Side-chain chemistry of a minibinder against a YXWGXW repeat protein

How does a helix hold on to a surface made largely of proline-rich loops and short strands? Proline offers a nonpolar ring but no backbone NH, while the peptide groups around it remain polar and are costly to take out of water. This is the problem posed by our target, a YXWGXW repeat-containing protein from Rhodospirillales.

The target sequence, which may be a single domain of the protein, is: MTHRRYLAAIAGCLLLAGCAQQAGVAGNPYPPVPAPMVEAIPKPPVTGQALMWQPGHWEWNGTGYMWLPGQYVPAAGHGSLWMPGFWAQTPSGWAWTPAHWTS

The starting design, a helical minibinder of 86 residues, is: MLERILDRMRRALRRAAEEGSREAAREFYRLGERLLREFPSPPAEAAWREVERQRESPDPPSDQEEPNRINQVITYAVAAWLRRRQ

Every structure and every effect on binding described here comes from computational prediction, and none is measured.

The binder meets the target mainly through its fourth helix. Binder positions 68 and 71 lie against the target's strands, near W53 and W82, and positions 72 to 86 run beside the target loop that spans P32 to I41. Helix 1 also reaches the target around L81. Each candidate is made from the best design so far and compared with it, and a numbered "position" always belongs to the binder.

The first candidate changes N to D at position 68 and T to M at position 75, which is predicted to make it superior to the starting design in binding the target. Both sit on helix 4. The aspartate keeps the asparagine's hydrogen bond to the backbone of target W53 and adds contact with M52. The threonine lies against target P55 and P84, whereas the longer methionine reaches P36, W82 and P84. A flexible nonpolar chain plausibly suits this cluster of rings, but neither change can be credited alone. Both are carried forward.

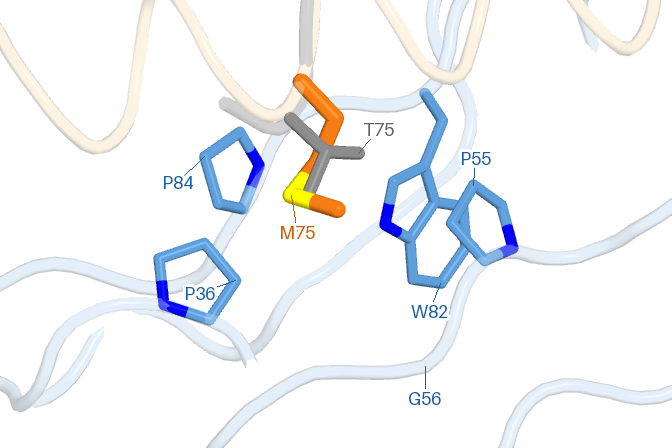
T to M at position 75 near target P36, P55, W82 and P84, with the old side chain gray, the new one orange and the target's residues blue. These views use one predicted model apiece and draw its polar contacts as dashes; only those that persist from model to model count as bonds in the text.

Changing R to L at position 83 is predicted to make the binder stick less tightly. Near the end of helix 4, the arginine lies along target P34 and A35 and hydrogen-bonds to the backbone of V33. Leucine touches all of these, but its side chain cannot form a hydrogen bond, which suggests that nonpolar contact alone is a poor substitute here.

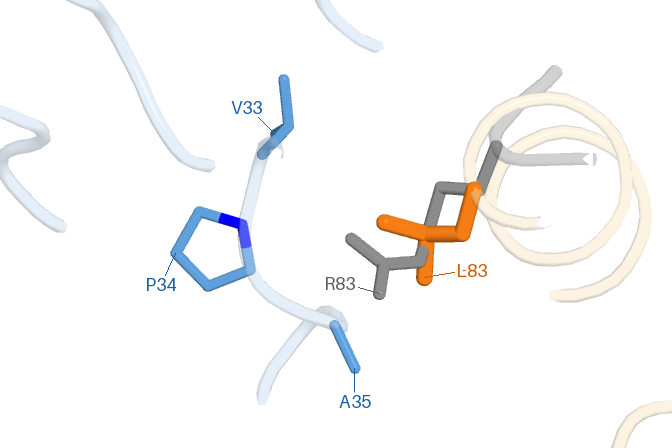
R to L at position 83 beside target V33, P34 and A35, with the old binder laid onto the new pose.

Y to T at position 76, together with R to Q at position 83, is expected to give a far looser binder. In the best design so far, the tyrosine on helix 4 rests against target P36 and bonds to the backbone of E39, while the arginine holds target V33. Both replacements are shorter and may fall short of the loop. The candidate cannot be placed reliably on the target, so its contacts are unknown.

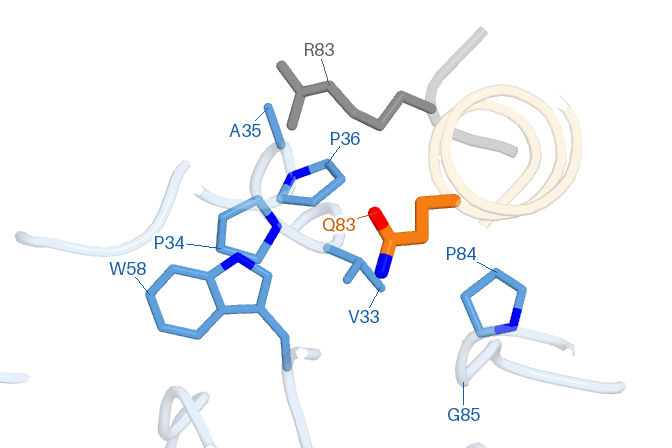
R to Q at position 83 near target V33 to P36, with the variant laid onto the earlier design's pose.

With D to Q at position 68 and Q to N at position 72, computed affinity declines sharply. The glutamine at 68 retains target M52 but loses W53, hydrogen bond included. The asparagine at 72 stays against target I41 and adds P55, yet gives up the bond to the E39 backbone. Binder N71 also loses its bond to target W82. One side chain grows by a carbon and the other shrinks by one, so these bonds seem to depend on exact reach.

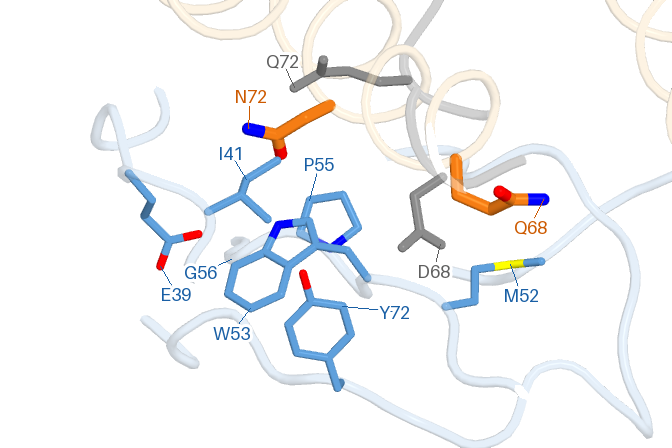
D to Q at position 68 and Q to N at position 72, among target E39, I41, M52, W53 and P55.

The candidate with R to S at position 10 is predicted to bind about as well as the best design so far. On helix 1, the arginine leans against target S103; serine bonds to that residue's backbone and touches target L81. A long, positive side chain appears dispensable here. The change is not kept.

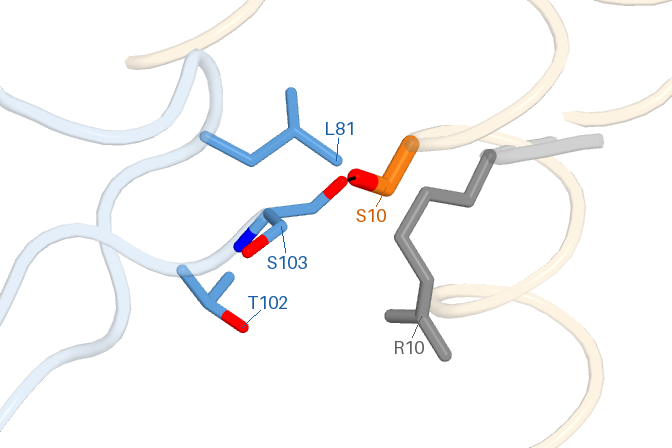
R to S at position 10 beside target L81, T102 and S103.

In terms of modelled binding, N to E at position 71 with R to E at position 85 makes the design far inferior. The asparagine bonds to the backbone of target W82, whereas the arginine, late in helix 4, only grazes target V25. Glutamate lacks the amide's hydrogen bond donor and would bring a charge close to the strand. That may be the trouble, but no trustworthy arrangement emerges for this candidate, and the two effects cannot be separated.

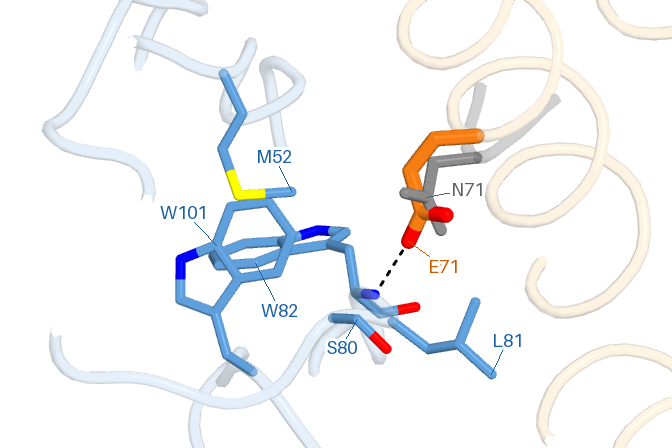
N to E at position 71 near target S80, L81 and W82.

Put simply, D to I at position 68 is expected to make the binder stick much less tightly. Isoleucine finds nonpolar company in target I41, W53 and Y72, but cannot reproduce the aspartate's bond to the W53 backbone. The binder shifts, and its N71, Q72 and Y76 all lose their bonds to the target backbone. A short polar residue at 68 therefore seems to help align the whole helix.

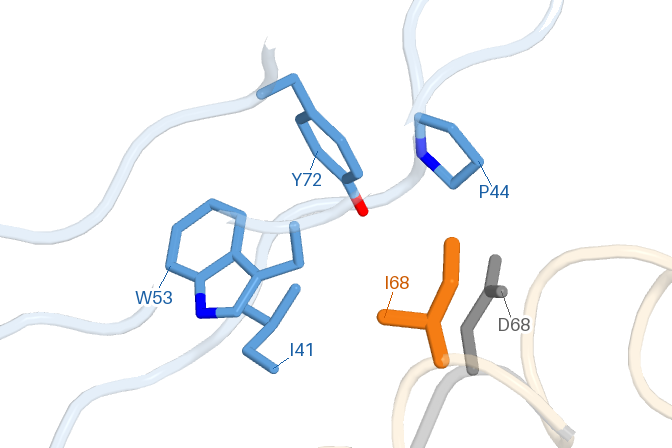
D to I at position 68 near target I41, W53 and Y72, with the old binder laid onto the new pose.

Y to Q at position 76 and R to K at position 83 are predicted to loosen binding greatly. The glutamine stays against target P36 and bonds to its backbone instead of that of E39. The lysine has no lasting contact where arginine holds target V33 to A35, so positive charge alone apparently does not preserve that grip. The binder moves, and a new salt bridge between its E65 and target K43 does not make up the difference.

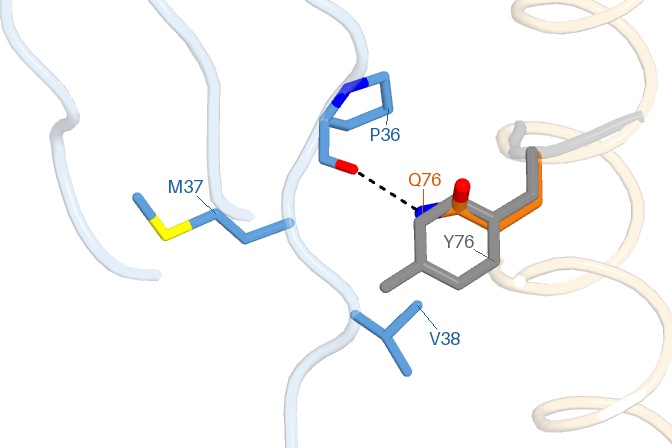
Y to Q at position 76 beside target P36, M37 and V38, with the old binder laid onto the new pose.

After L to F at position 82 and Q to L at position 86, computed affinity declines. On helix 4, phenylalanine keeps the leucine's contact with target F86 and adds P84. At the binder's tip, glutamine touches target P32 and V33 and bonds to the V33 backbone, while its replacement finds no stable partner, and the binder shifts. Losing that polar attachment is a plausible cause, though the larger ring at 82 may contribute.

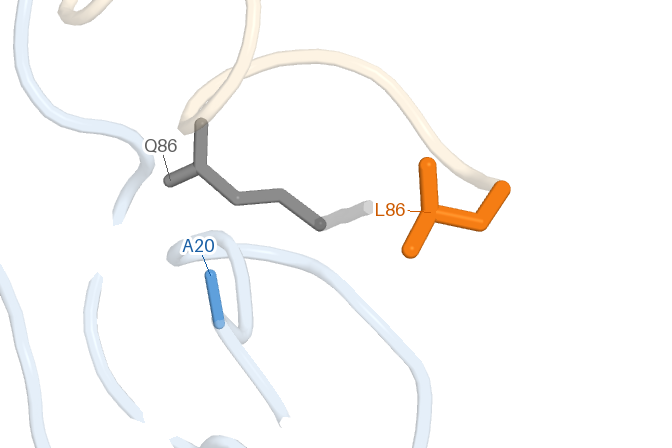
Q to L at position 86 with target A20, the old binder laid onto the new pose.

The candidate with only Y to T at position 76 is predicted to bind less avidly. Threonine merely brushes target P36 and makes no bond to E39, and as the binder shifts, its N71 loses the bond to target W82. Tyrosine presumably fits because it offers both a ring for the proline and a far-reaching hydroxyl. The predicted loss is larger when R to Q at position 83 accompanies this change, implying that the glutamine carries its own cost in that pair.

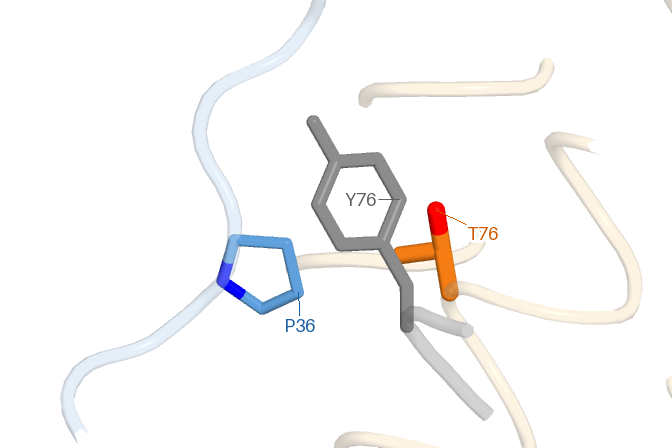
Y to T at position 76 beside target P36, with the old binder laid onto the new pose.

R to M at position 10 with Q to R at position 54 is expected to yield a binder superior to the best design so far. Methionine trades the arginine's contact with target S103 for a faint touch on S80. Position 54, on helix 3, has no persistent contact with the target before or after. The contacts do not explain the gain, and both changes are carried forward.

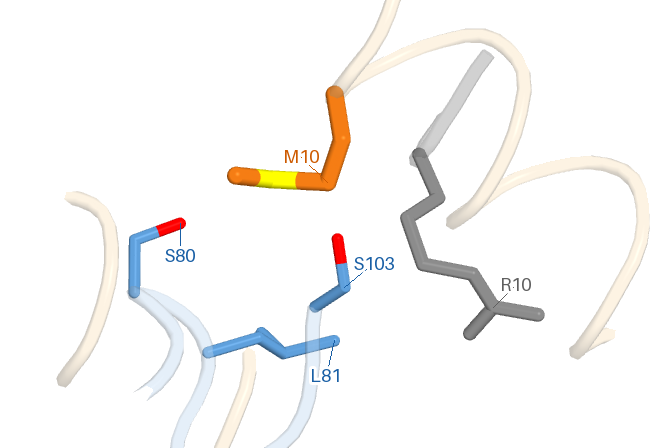
R to M at position 10 near target S80, L81 and S103.

D to E at position 68 plus R to F at position 83 is predicted to make the binder hold far less tightly. The original residues bond to the backbone of target W53 and V33, respectively, and the candidate's placement is too uncertain to assign new contacts. Glutamate keeps the charge but alters the reach, and phenylalanine has no side-chain donor, so attachments at both ends of helix 4 may suffer together.

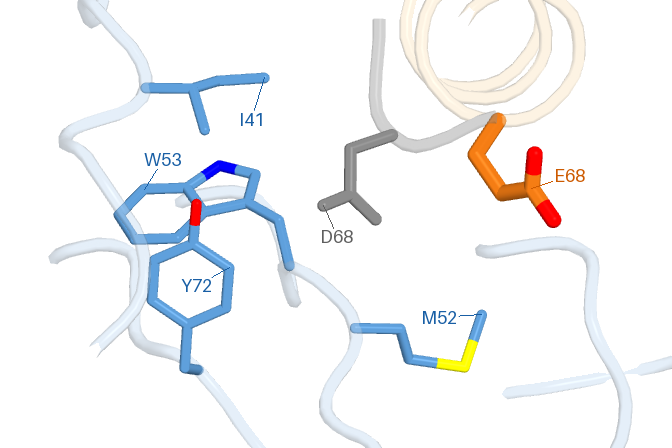
D to E at position 68 near target M52 and W53, with the variant laid onto the earlier design's pose.

A to I at position 79 is expected to make for a much looser binder. Alanine, on helix 4, sits against target P36. Isoleucine touches target P84 as well, but the binder is displaced, and its P43, Q64 and Q86 part from target V38, M52 and P32, respectively. The helix probably needs a very small side chain here to approach the prolines closely.

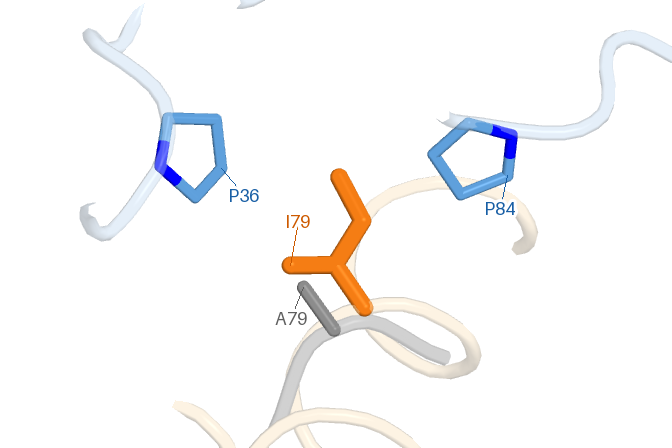
A to I at position 79 near target P36 and P84, with the old binder laid onto the new pose.

With V to A at position 78, modelled affinity falls. Either residue touches target P84 from helix 4, but with alanine the binder settles differently, its P43 leaving target V38 and its Q86 leaving target P32. Valine's extra bulk may prop the helix in place. Notice that neighboring positions can have opposite size preferences.

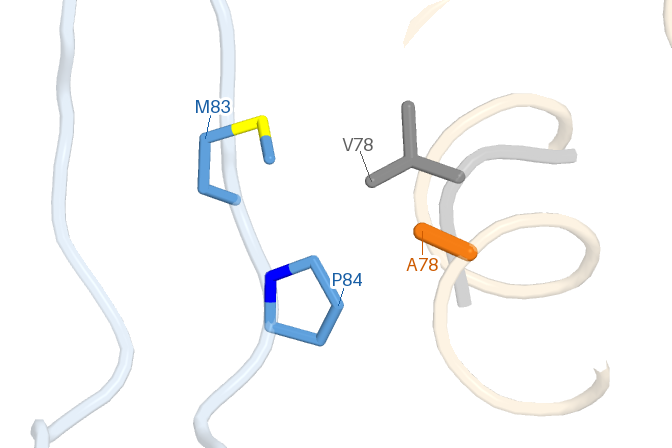
V to A at position 78 beside target M83 and P84.

The candidate with R to V at both positions 69 and 83 is predicted to bind far less avidly. On helix 4, R69 only skims target I41, whereas binder R83 bonds to the backbone of target V33. No dependable complex is obtained for the valines. The result fits the other replacements at 83, although a role for position 69 cannot be excluded.

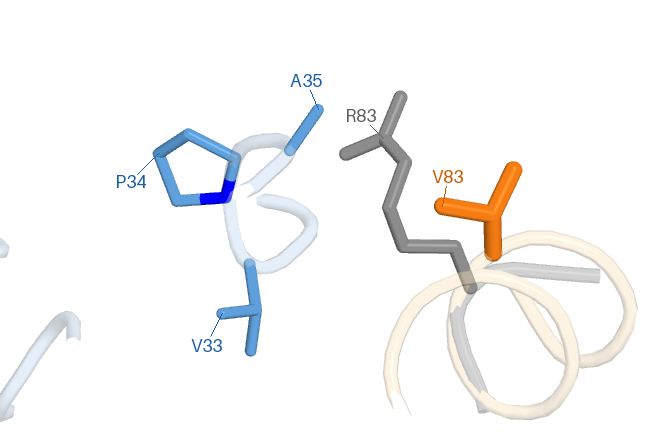
R to V at position 83 beside target V33, P34 and A35, with the variant laid onto the earlier design's pose.

M to A at position 9 is predicted to make the design superior at binding the target. Neither side chain on helix 1 makes sustained contact with it. The binder nevertheless repositions, bringing its L6, L13 and F28 against target M83, S80 and L81, respectively. The effect is probably indirect, with a smaller residue letting helices 1 and 2 settle against this strand. The change is kept.

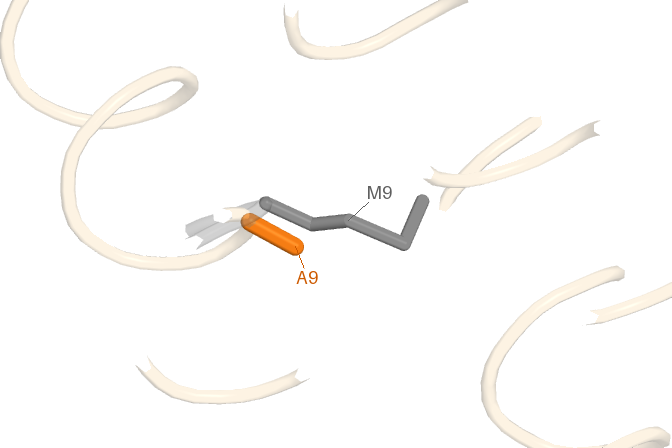
M to A at position 9, with the old binder laid onto the new pose and no target residue near enough to draw.

A to L at position 44 with L to V at position 82 is expected to make the binder stick far less tightly. Position 44, on helix 3, has no steady partner on the target in either form, and valine, like leucine, touches target F86. Elsewhere, binder L6 and F28 lose target M83 and L81. Crowding within the binder or shorter reach at 82 could be responsible, but the local contacts do not decide between them.

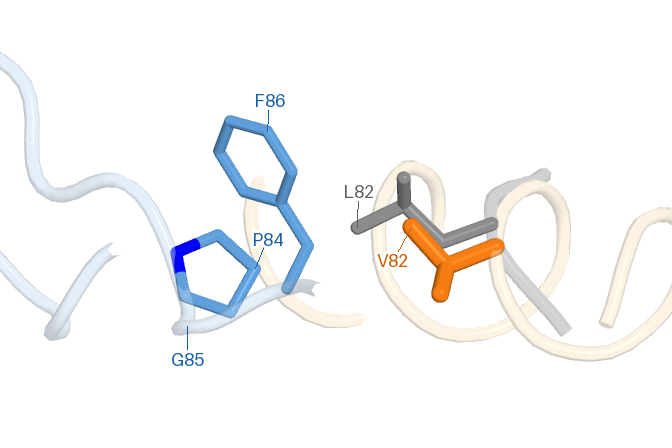
L to V at position 82 near target P84, G85 and F86.

The best design overall combines M to A at position 9, R to M at position 10, Q to R at position 54, N to D at position 68 and T to M at position 75. It is predicted to bind far better than the start, and its interface is modelled with confidence.

Its sequence is: MLERILDRAMRALRRAAEEGSREAAREFYRLGERLLREFPSPPAEAAWREVERRRESPDPPSDQEEPDRINQVIMYAVAAWLRRRQ

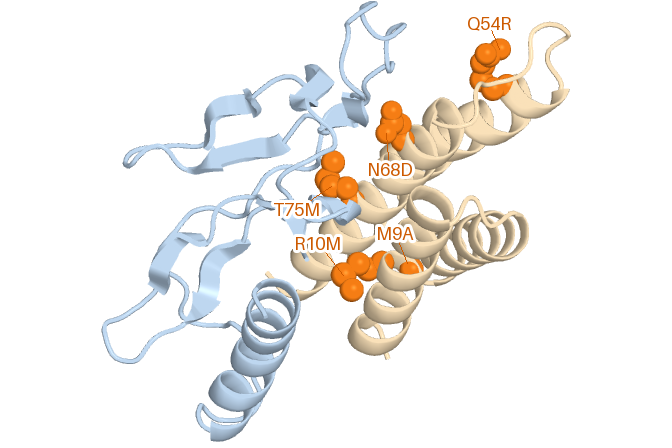
The whole final complex, with the target pale blue, the binder pale orange and the side chains that differ from the start as orange spheres.

The predictions favor a binder whose fourth helix and tip hydrogen-bond to the target's backbone. That means a short aspartate at position 68 for target W53, asparagine at 71 for target W82, glutamine at 72 and tyrosine at 76 for target E39, and arginine at 83 and glutamine at 86 for target V33. Single changes support the choices at 68, 76 and 83, while the others rest on contacts and paired changes.

Between these polar groups, the predictions favor nonpolar side chains sized to the target's rings: alanine at 79, valine at 78 and, less certainly, methionine at 75 and leucine at 82. On helix 1, a small residue is preferred at 9, and position 10 appears tolerant. The changes to avoid are those that replace a backbone-bonding side chain with a hydrocarbon, alter its reach, add bulk at 79 or remove it at 78.